Substitutions in a minibinder against an Archaeoglobus universal stress protein

The target is a universal stress protein from Archaeoglobus: MAIVCALDTKMWEKLVNFAVEEAKIRNEKLYFVHCIEVPKLGQMAVEDALEEVGEKIGRKVLEESANIAKAKGVEFETVLSKRKDVARFILEFADTVNASLIVVGTTKKTKTGKILFGSVAQEVILNARQPVVCLK

The starting minibinder is: GSEEYLFAVLKVLVLGDPNDPAFQFVFQRLKALFGRIKDKEFVKEVEKFLKEEMEDPEYRENARFILELLREAQ

Modelled complex:
């Protein structure tokens, strides 16, 4: 059994701290998953460049997350995904690794208040077979 | 729609490395994106977002630079 922790770039430290403690309690392997989100802009060259920027940010987040898990003695693995359908990837990955828990963050801290949850978090909450913890 | 994806772009750029050629490529085109915004209330929302990001030391320099670009494009 494993825990899948879906990291974003703003809440990643809070998510990691929770997931590491949960993995210790459960004596389970922890997967840190980050998916590079690139909006459709109608300009593929810009989208590709934005993906490259996002990839570098994501690698740094995963590296720092790994350092925290390593310091706490938790068995872990990091996953960086370029899949366009982020929620679907998280759901499929959780099933593949036989996850007992999926940990996600909210997007409540988005600037305009037009969106309370990101479409990814909402889709994961609605469609996961596993328990989902949604941190604020 | 189009308003949501702009904020997704900005969230990446406030954390990106300004010395990265990929970042510079996107940043150069951001002025054109900003110049296409006709809704003045939306411009105020983008400015508010960027000012809020500037309160975080990690995002401050990039957010300030993006805010200056937004104002230049208006």
């Amino acid at each position: 059994m494993a825990i899948v922790c879906a990291l974003d770039t703003k809440m990643w430290e809070k998510l990691v701290n929770f997931a590491v403690e949960e993995a210790k309690i459960r004596n389970e392997k922890l997967y840190f998953v980050h998916c590079i989100e690139v909006p459709k802009l109608g300009q593929m060259a810009v989208e590709d460049a934005l993906e490259e920027v996002g990839e570098k940010i994501g690698r740094k987040v995963l590296e720092e997350s790994a350092n925290i898990a390593k310091a706490k003695g938790v068995e872990f693995e990091t996953v960086l995904s370029k899949r366009k359908d982020v929620a679907r990837f998280i759901l499929e990955f959780a099933d593949t690794v036989n996850a007992s828990l999926i940990v996600v963050g909210t997007t409540k801290k988005t600037k305009t208040g037009k969106i309370l949850f990101g479409s990814v978090a909402q889709e994961v909450i609605l469609n996961a077979r596993q328990p989902v913890v949604c941190l604020k | 729609g189009s308003e949501e994806y702009l904020f997704a772009v900005l969230k990446v750029l406030v954390l990106g490395d300004p010395n990265d050629p990929a970042f510079q490529f996107v940043f150069q085109r951001l002025k054109a994106l900003f110049g296409r915004i006709k809704d003045k209330e939306f411009v105020k929302e983008v400015e508010k977002f960027l000012k809020e990001e500037m309160e975080d030391p990690e995002y401050r320099e990039n957010a300030r630079f993006i805010l200056e670009l937004l104002r230049e494009a208006q």

Every structure and every effect on binding described here is a computer prediction, not a measurement.

1. The binder's Leu15 rests against target Thr9 and Ile57, and its Tyr59 against target Lys10. Would alanine in place of Leu15, with phenylalanine in place of Tyr59, hurt its grip? Prediction: no, it would improve it, and this mutant becomes the incumbent, the best design so far. Ala15 keeps only Ile57, Phe59 stays against Lys10, and binder Arg29 eases off target Val46. These contacts do not explain the gain.

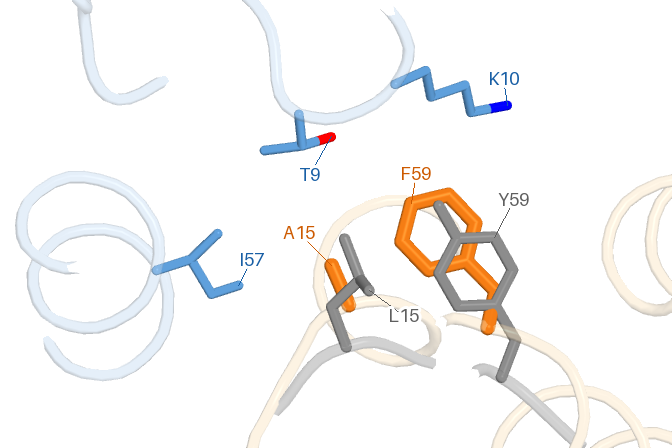
Alanine in place of Leu15 and phenylalanine in place of Tyr59 near target Thr9, Lys10 and Ile57, with old side chains gray, new ones orange and target residues blue. Dashes in these pictures mark polar contacts in a single prediction; the description keeps to bonds found in a majority of the models.

2. Binder Phe49 only grazes target Lys108. Would glutamate in place of Phe49 bind any differently from the incumbent? Prediction: essentially no differently, so the incumbent stays. Glu49 forms a salt bridge with Lys108, and binder Lys11 another with target Asp8. Pairing charges may only just repay the cost of drawing them away from water.

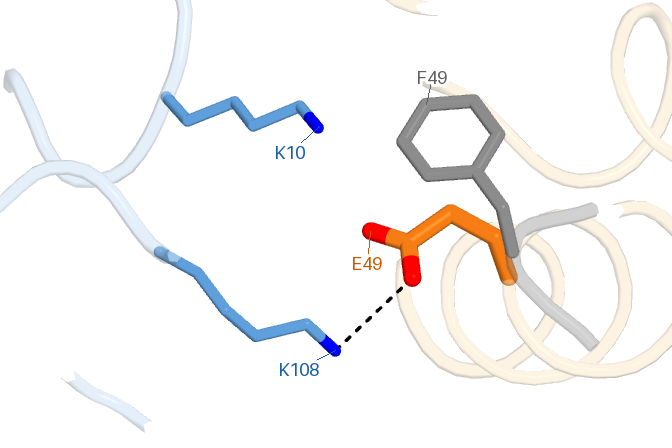
Glutamate in place of Phe49, with target Lys10 and Lys108.

3. Binder Asp20, in a loop, lies against target Lys56 in a salt bridge, close to the like charge of target Glu52. Is tyrosine in place of Asp20 a help, a hindrance or neither? Prediction: a large hindrance. The mutant cannot be placed reliably on the target. A neutral ring cannot form the salt bridge, and its bulk may not suit the loop.

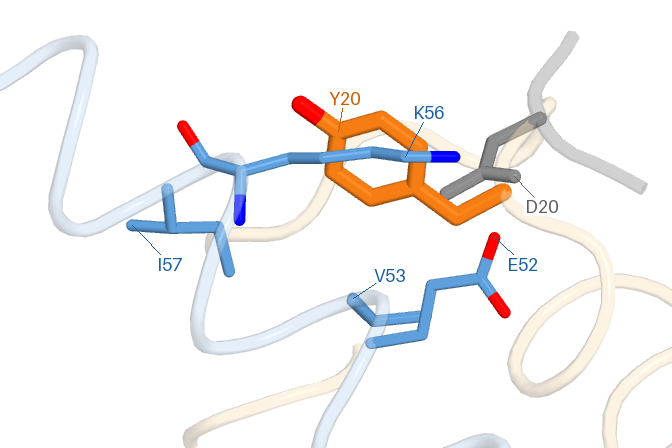
Tyrosine in place of Asp20, overlaid on the incumbent's pose, with target Glu52, Val53, Lys56 and Ile57.

4. Binder Asp20 pairs with target Lys56, while binder Phe59 leans on target Lys10. Would glutamate in place of Asp20, with aspartate in place of Phe59, loosen the grip? Prediction: yes, it would weaken binding. Glu20 keeps its salt bridge, and both Asp59 and binder Asp56 pair with Lys10. Charge may be a poor replacement for a ring against lysine's hydrocarbon stem, though either substitution could be responsible.

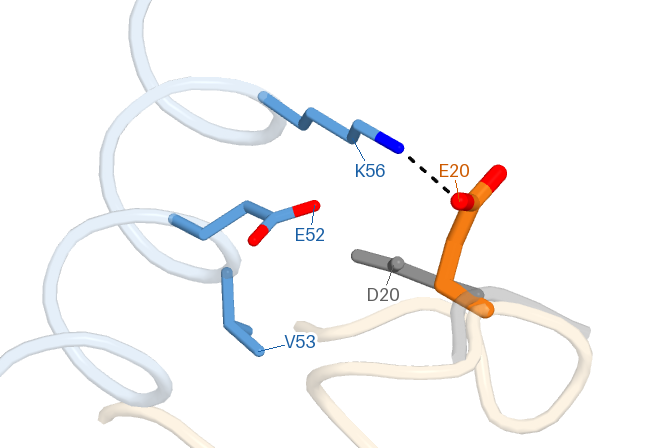
Glutamate in place of Asp20, with target Glu52, Val53 and Lys56.

5. Binder Val9 touches target Leu41 and Leu50, and binder Ala22 touches target Ala49 and Glu52. Would threonine in place of Val9, with leucine in place of Ala22, change binding? Prediction: yes, it would be weaker, despite new salt bridges elsewhere. Thr9 loses Leu41, while Leu22 keeps the same neighbors. A hydroxyl among leucines could be costly, as could extra bulk against the target's helix.

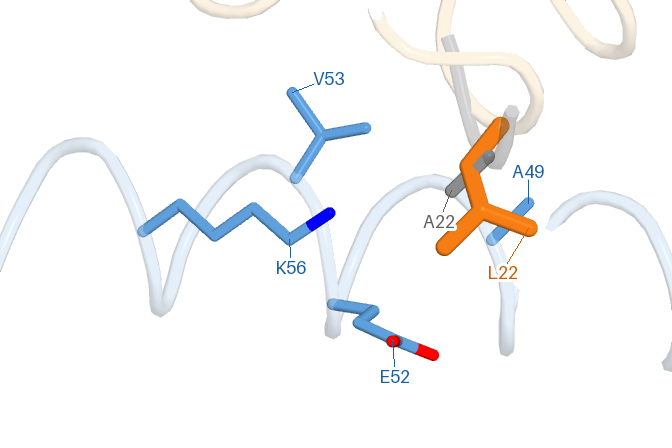
Leucine in place of Ala22, with target Ala49, Glu52, Val53 and Lys56.

6. Binder Val26 nestles against target Ala49 and Leu50. What is your verdict on tyrosine in place of Val26? Prediction: a severe hindrance. No dependable binding arrangement emerges, probably because the ring is too large for a spot that valine fills.

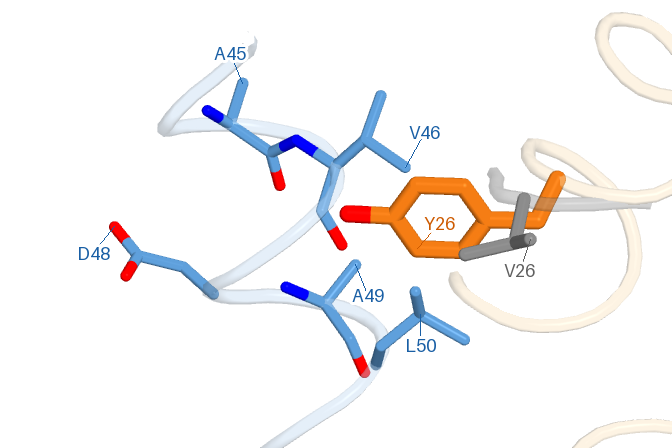
Tyrosine in place of Val26, overlaid on the incumbent's pose, with target Ala45, Val46, Asp48, Ala49 and Leu50.

7. Binder Ala8 sits against target Pro39, while binder Phe65 has no lasting contact with the target. Would glycine in place of Ala8, with leucine in place of Phe65, hurt binding? Prediction: no, it would improve it, making this the incumbent. Gly8 merely brushes Pro39, and Leu65 stays off the interface. The binder may settle a little differently, but the contacts single out neither substitution.

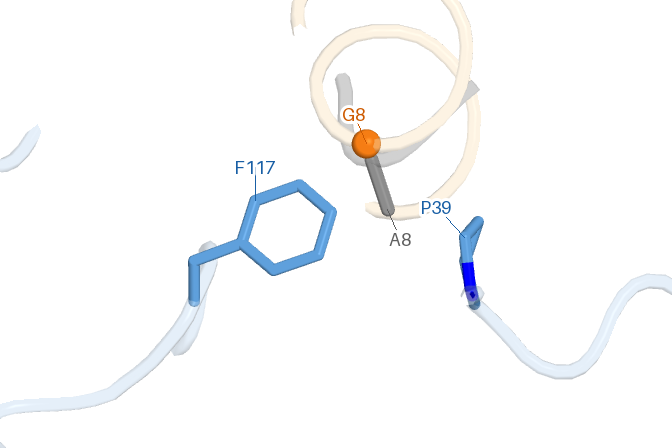
Glycine in place of Ala8, with target Pro39 and Phe117.

8. Binder Ala15 now touches target Thr9 and Ile57, and binder Glu45 hydrogen-bonds to target Thr112. Would leucine in place of Ala15, with arginine in place of Glu45, make a difference? Prediction: essentially none, and neither is kept. Leu15 meets the same residues, while Arg45 lets go of Thr112. Unless the effects cancel, position 15 accepts either size and the hydrogen bond is dispensable.

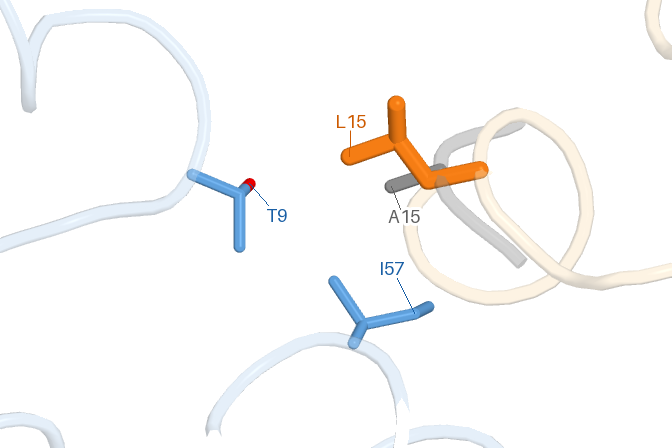
Leucine in place of Ala15, with target Thr9 and Ile57.

9. Binder Phe59 still leans on target Lys10. Does tyrosine in place of Phe59 help, hinder or do neither? Prediction: neither, so phenylalanine stays. Tyr59 keeps Lys10 and adds a hydrogen bond to the backbone of target Thr9. The ring they share seems to matter more than the hydroxyl.

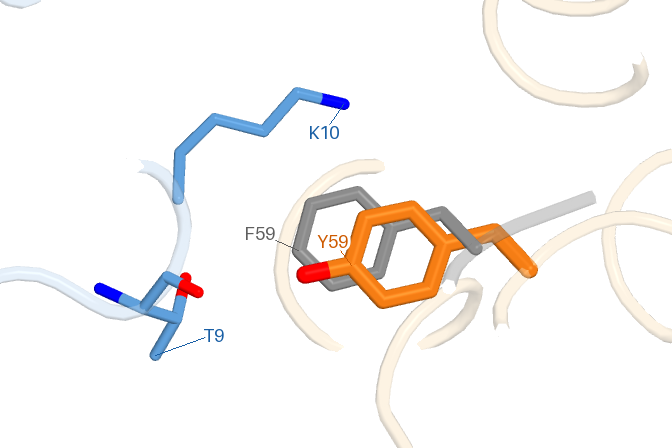
Tyrosine in place of Phe59, with target Thr9 and Lys10.

10. Binder Asp56, near Phe59 and its contact with target Lys10, has no regular partner on the target. Would glutamate in place of Asp56, with tyrosine in place of Phe59, weaken the grip? Prediction: no, binding should hold steady, leaving the incumbent unchanged. Tyr59 repeats its backbone hydrogen bond, and the longer Glu56 still finds no partner.

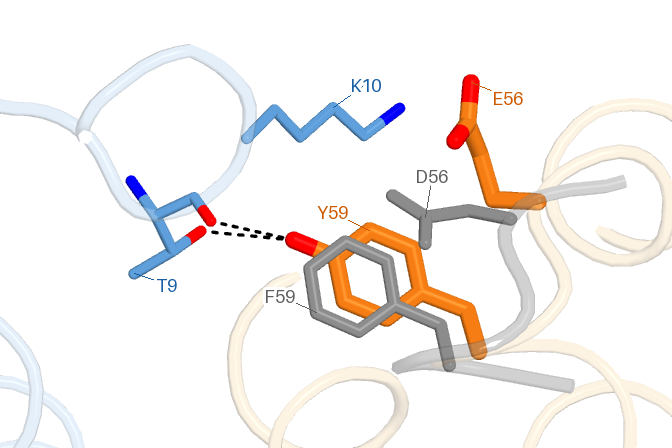
Glutamate in place of Asp56 and tyrosine in place of Phe59, with target Thr9 and Lys10.

11. Binder Lys11 skims target Thr107 and Phe117. Would valine in place of Lys11 bind any differently? Prediction: about the same, and lysine stays. Val11 loses these faint contacts, which apparently contribute little.

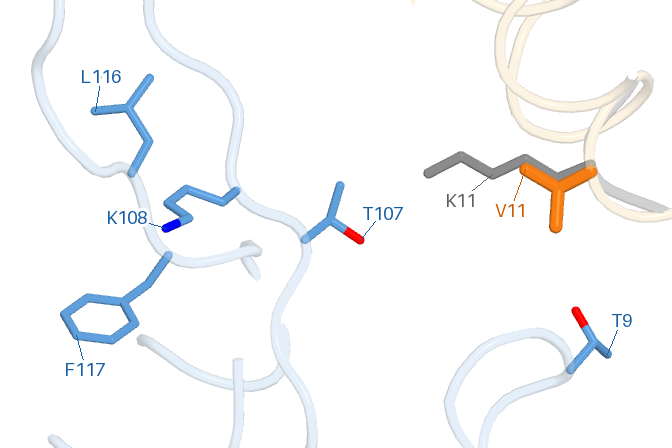
Valine in place of Lys11, with target Thr9, Thr107, Lys108, Leu116 and Phe117.

12. Binder Gly16, in a loop, brushes target Val53 and Ile57, while binder Phe25 covers target Ala45, Val46 and Ala49. How would you judge proline in place of Gly16, with alanine in place of Phe25? Prediction: a major hindrance, with no trustworthy model of the complex. Proline restricts the backbone and alanine gives up a broad nonpolar surface, so either could account for it.

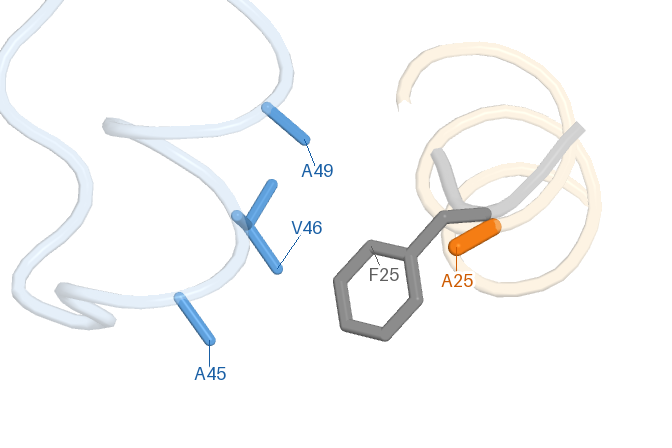
Alanine in place of Phe25, overlaid on the incumbent's pose, with target Ala45, Val46 and Ala49.

13. Binder Glu52 grazes target Lys108, and binder Glu53 forms a salt bridge with target Lys10. Would proline in place of Glu52, with isoleucine in place of Glu53, hurt the grip? Prediction: yes, greatly. Both positions lose touch with the target, and the binder shifts. Proline may distort the third helix, and isoleucine cannot pair with a charge.

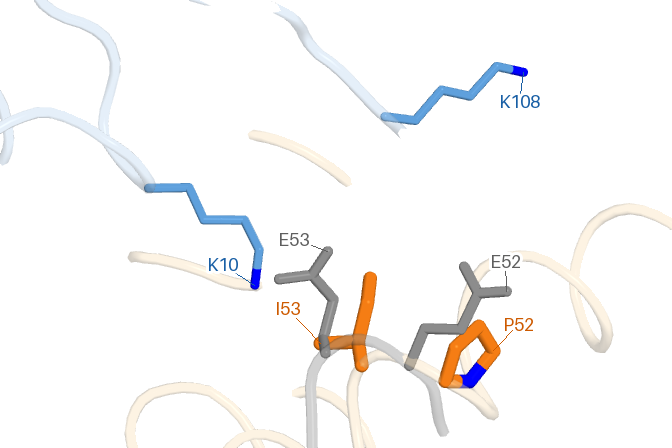
Proline in place of Glu52 and isoleucine in place of Glu53, with target Lys10 and Lys108.

14. Binder Lys11 lightly touches target Thr107 and Phe117, as binder Gly16 does target Val53 and Ile57. Would arginine in place of Lys11, with alanine in place of Gly16, alter binding? Prediction: yes, it would be much weaker. Arg11 hydrogen-bonds to the backbone of target Gly113, and Ala16 keeps glycine's faint contacts. Neither explains the loss, but the loop may need a backbone shape that only glycine adopts easily.

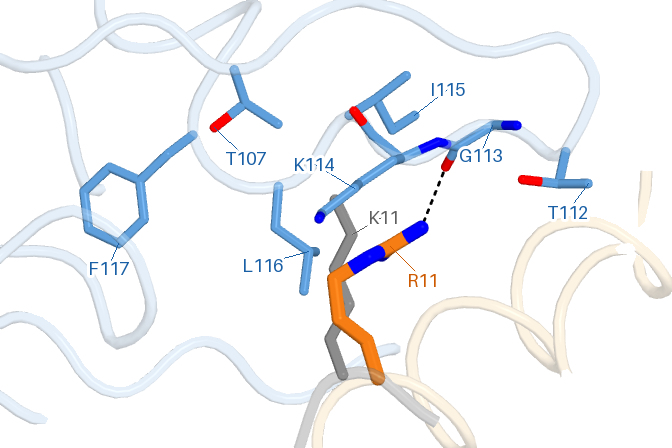
Arginine in place of Lys11, with target Thr107 and the stretch from Thr112 to Phe117.

15. Binder Arg29 just reaches target Val46, and binder Lys11 still skims target Thr107 and Phe117. Is arginine in place of Lys11, with lysine in place of Arg29, a help or a hindrance? Prediction: neither, and the incumbent stands. Arg11 holds no lasting contact, while Lys29 settles against Val46. That arginine is tolerated here points suspicion at Ala16 in the previous mutant.

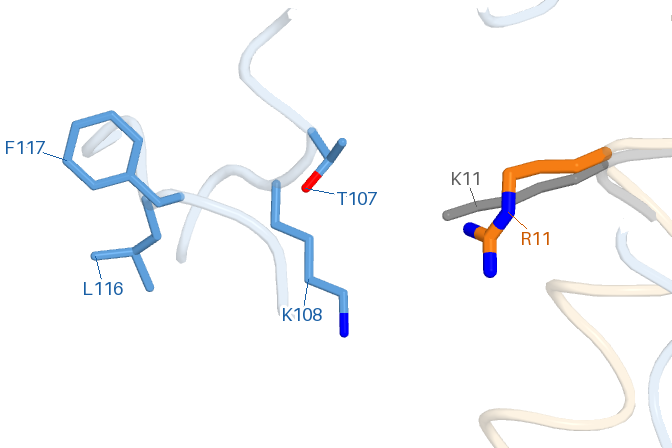
Arginine in place of Lys11, with target Thr107, Lys108, Leu116 and Phe117.

16. Binder Phe7 brushes target Phe117, and binder Ala22 meets target Ala49 and Glu52. Would methionine in place of Phe7, with leucine in place of Ala22, cost any grip? Prediction: yes, binding would weaken. Met7 loses contact, and Leu22 gains no new neighbors. Both mutants carrying Leu22 fare worse, which suggests crowding, although it is never tested alone.

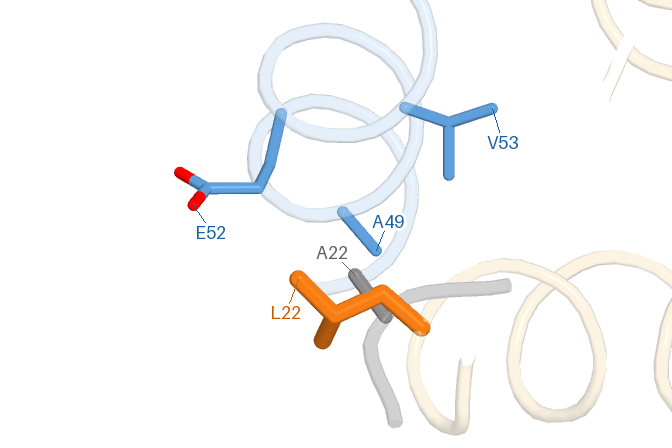
Leucine in place of Ala22, with target Ala49, Glu52 and Val53.

17. Binder Val12 lies against target Leu50 and Val53. Would isoleucine in place of Val12 bind any differently? Prediction: yes, more strongly, and it becomes the incumbent. Ile12 keeps both partners, and its extra carbon probably fills this hydrophobic patch more snugly.

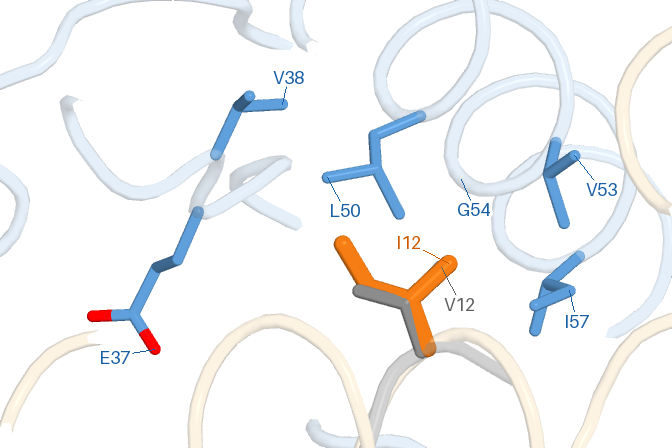
Isoleucine in place of Val12, with target Glu37, Val38, Leu50, Val53, Gly54 and Ile57.

18. Binder Ser2 sits clear of the target. What is your verdict on lysine in place of Ser2? Prediction: a help, and it is carried forward. Lys2 also stays clear, but binder Lys11 now pairs with target Asp8, and binder Asp56 takes over from Glu53 at target Lys10. Any effect is presumably indirect, since similar salt bridges appeared earlier without a gain.

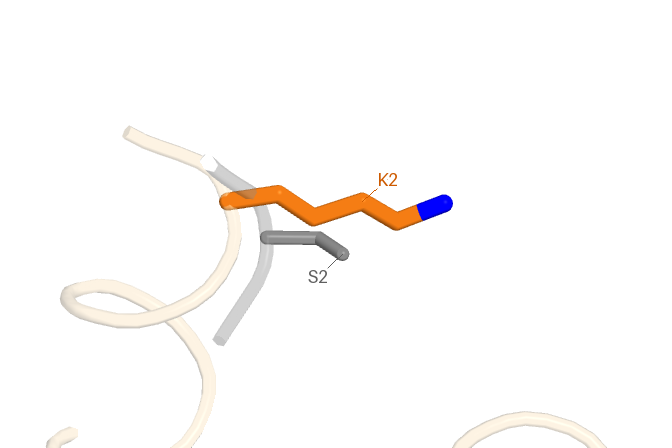
Lysine in place of Ser2, with no target residue near enough to draw.

19. Binder Lys11 now rests on target Thr9 while pairing with Asp8, and binder Phe23 grazes target Val53. Would arginine in place of Lys11, with valine in place of Phe23, hurt binding? Prediction: yes, sharply. Arg11 loses both partners. Val23 presses closer to Val53, but binder Asp20, Val26 and Asp56 each give up some contact. Since Arg11 was tolerated once, Phe23 may be bracing the binder's fold, though the lost salt bridge could also matter.

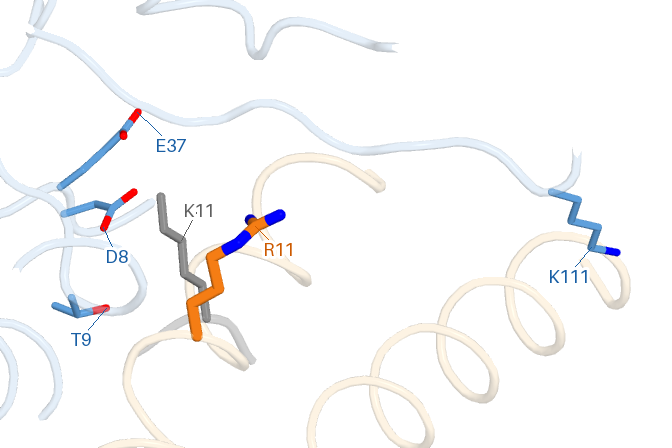
Arginine in place of Lys11, with target Asp8, Thr9, Glu37 and Lys111.

The best design overall is mutant 18, which carries Lys2, Gly8, Ile12, Ala15, Phe59 and Leu65. It is predicted to bind far better than the starting design, with a confidently modelled interface.

Its sequence is: GKEEYLFGVLKILVAGDPNDPAFQFVFQRLKALFGRIKDKEFVKEVEKFLKEEMEDPEFRENARLILELLREAQ

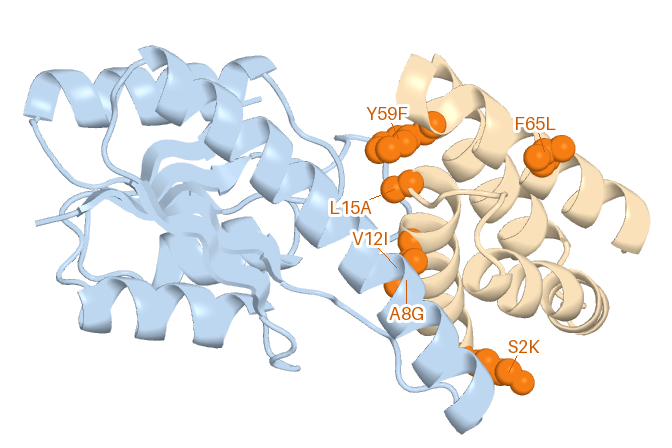
The final complex, with the target pale blue, the binder pale orange and side chains that differ from the start as orange spheres.

What does this target want from a binder? The predictions favor closely fitted nonpolar side chains along the target's helix from Ala45 to Ile57 and the loop before it. In the binder, that means valine at 9 against target Leu41 and Leu50, and isoleucine at 12 against Val38, Leu50 and Val53. Alanine at 22, phenylalanine at 25 and valine at 26 cover the surface around target Ala49, while Tyr5 rests on target Pro39 and Lys40. Binder position 15 appears to accept alanine or leucine.

Around that core, the predictions favor aspartate at binder position 20 facing target Lys56, and an aromatic ring at 59 with an acidic residue nearby for target Lys10. Extra salt bridges and hydrogen bonds bring no dependable gain. The clearest things to avoid are tyrosines at binder positions 20 and 26. On evidence from paired substitutions only, the predictions also favor keeping Gly16 and Phe23, leaving position 22 small, and keeping proline out of the third helix.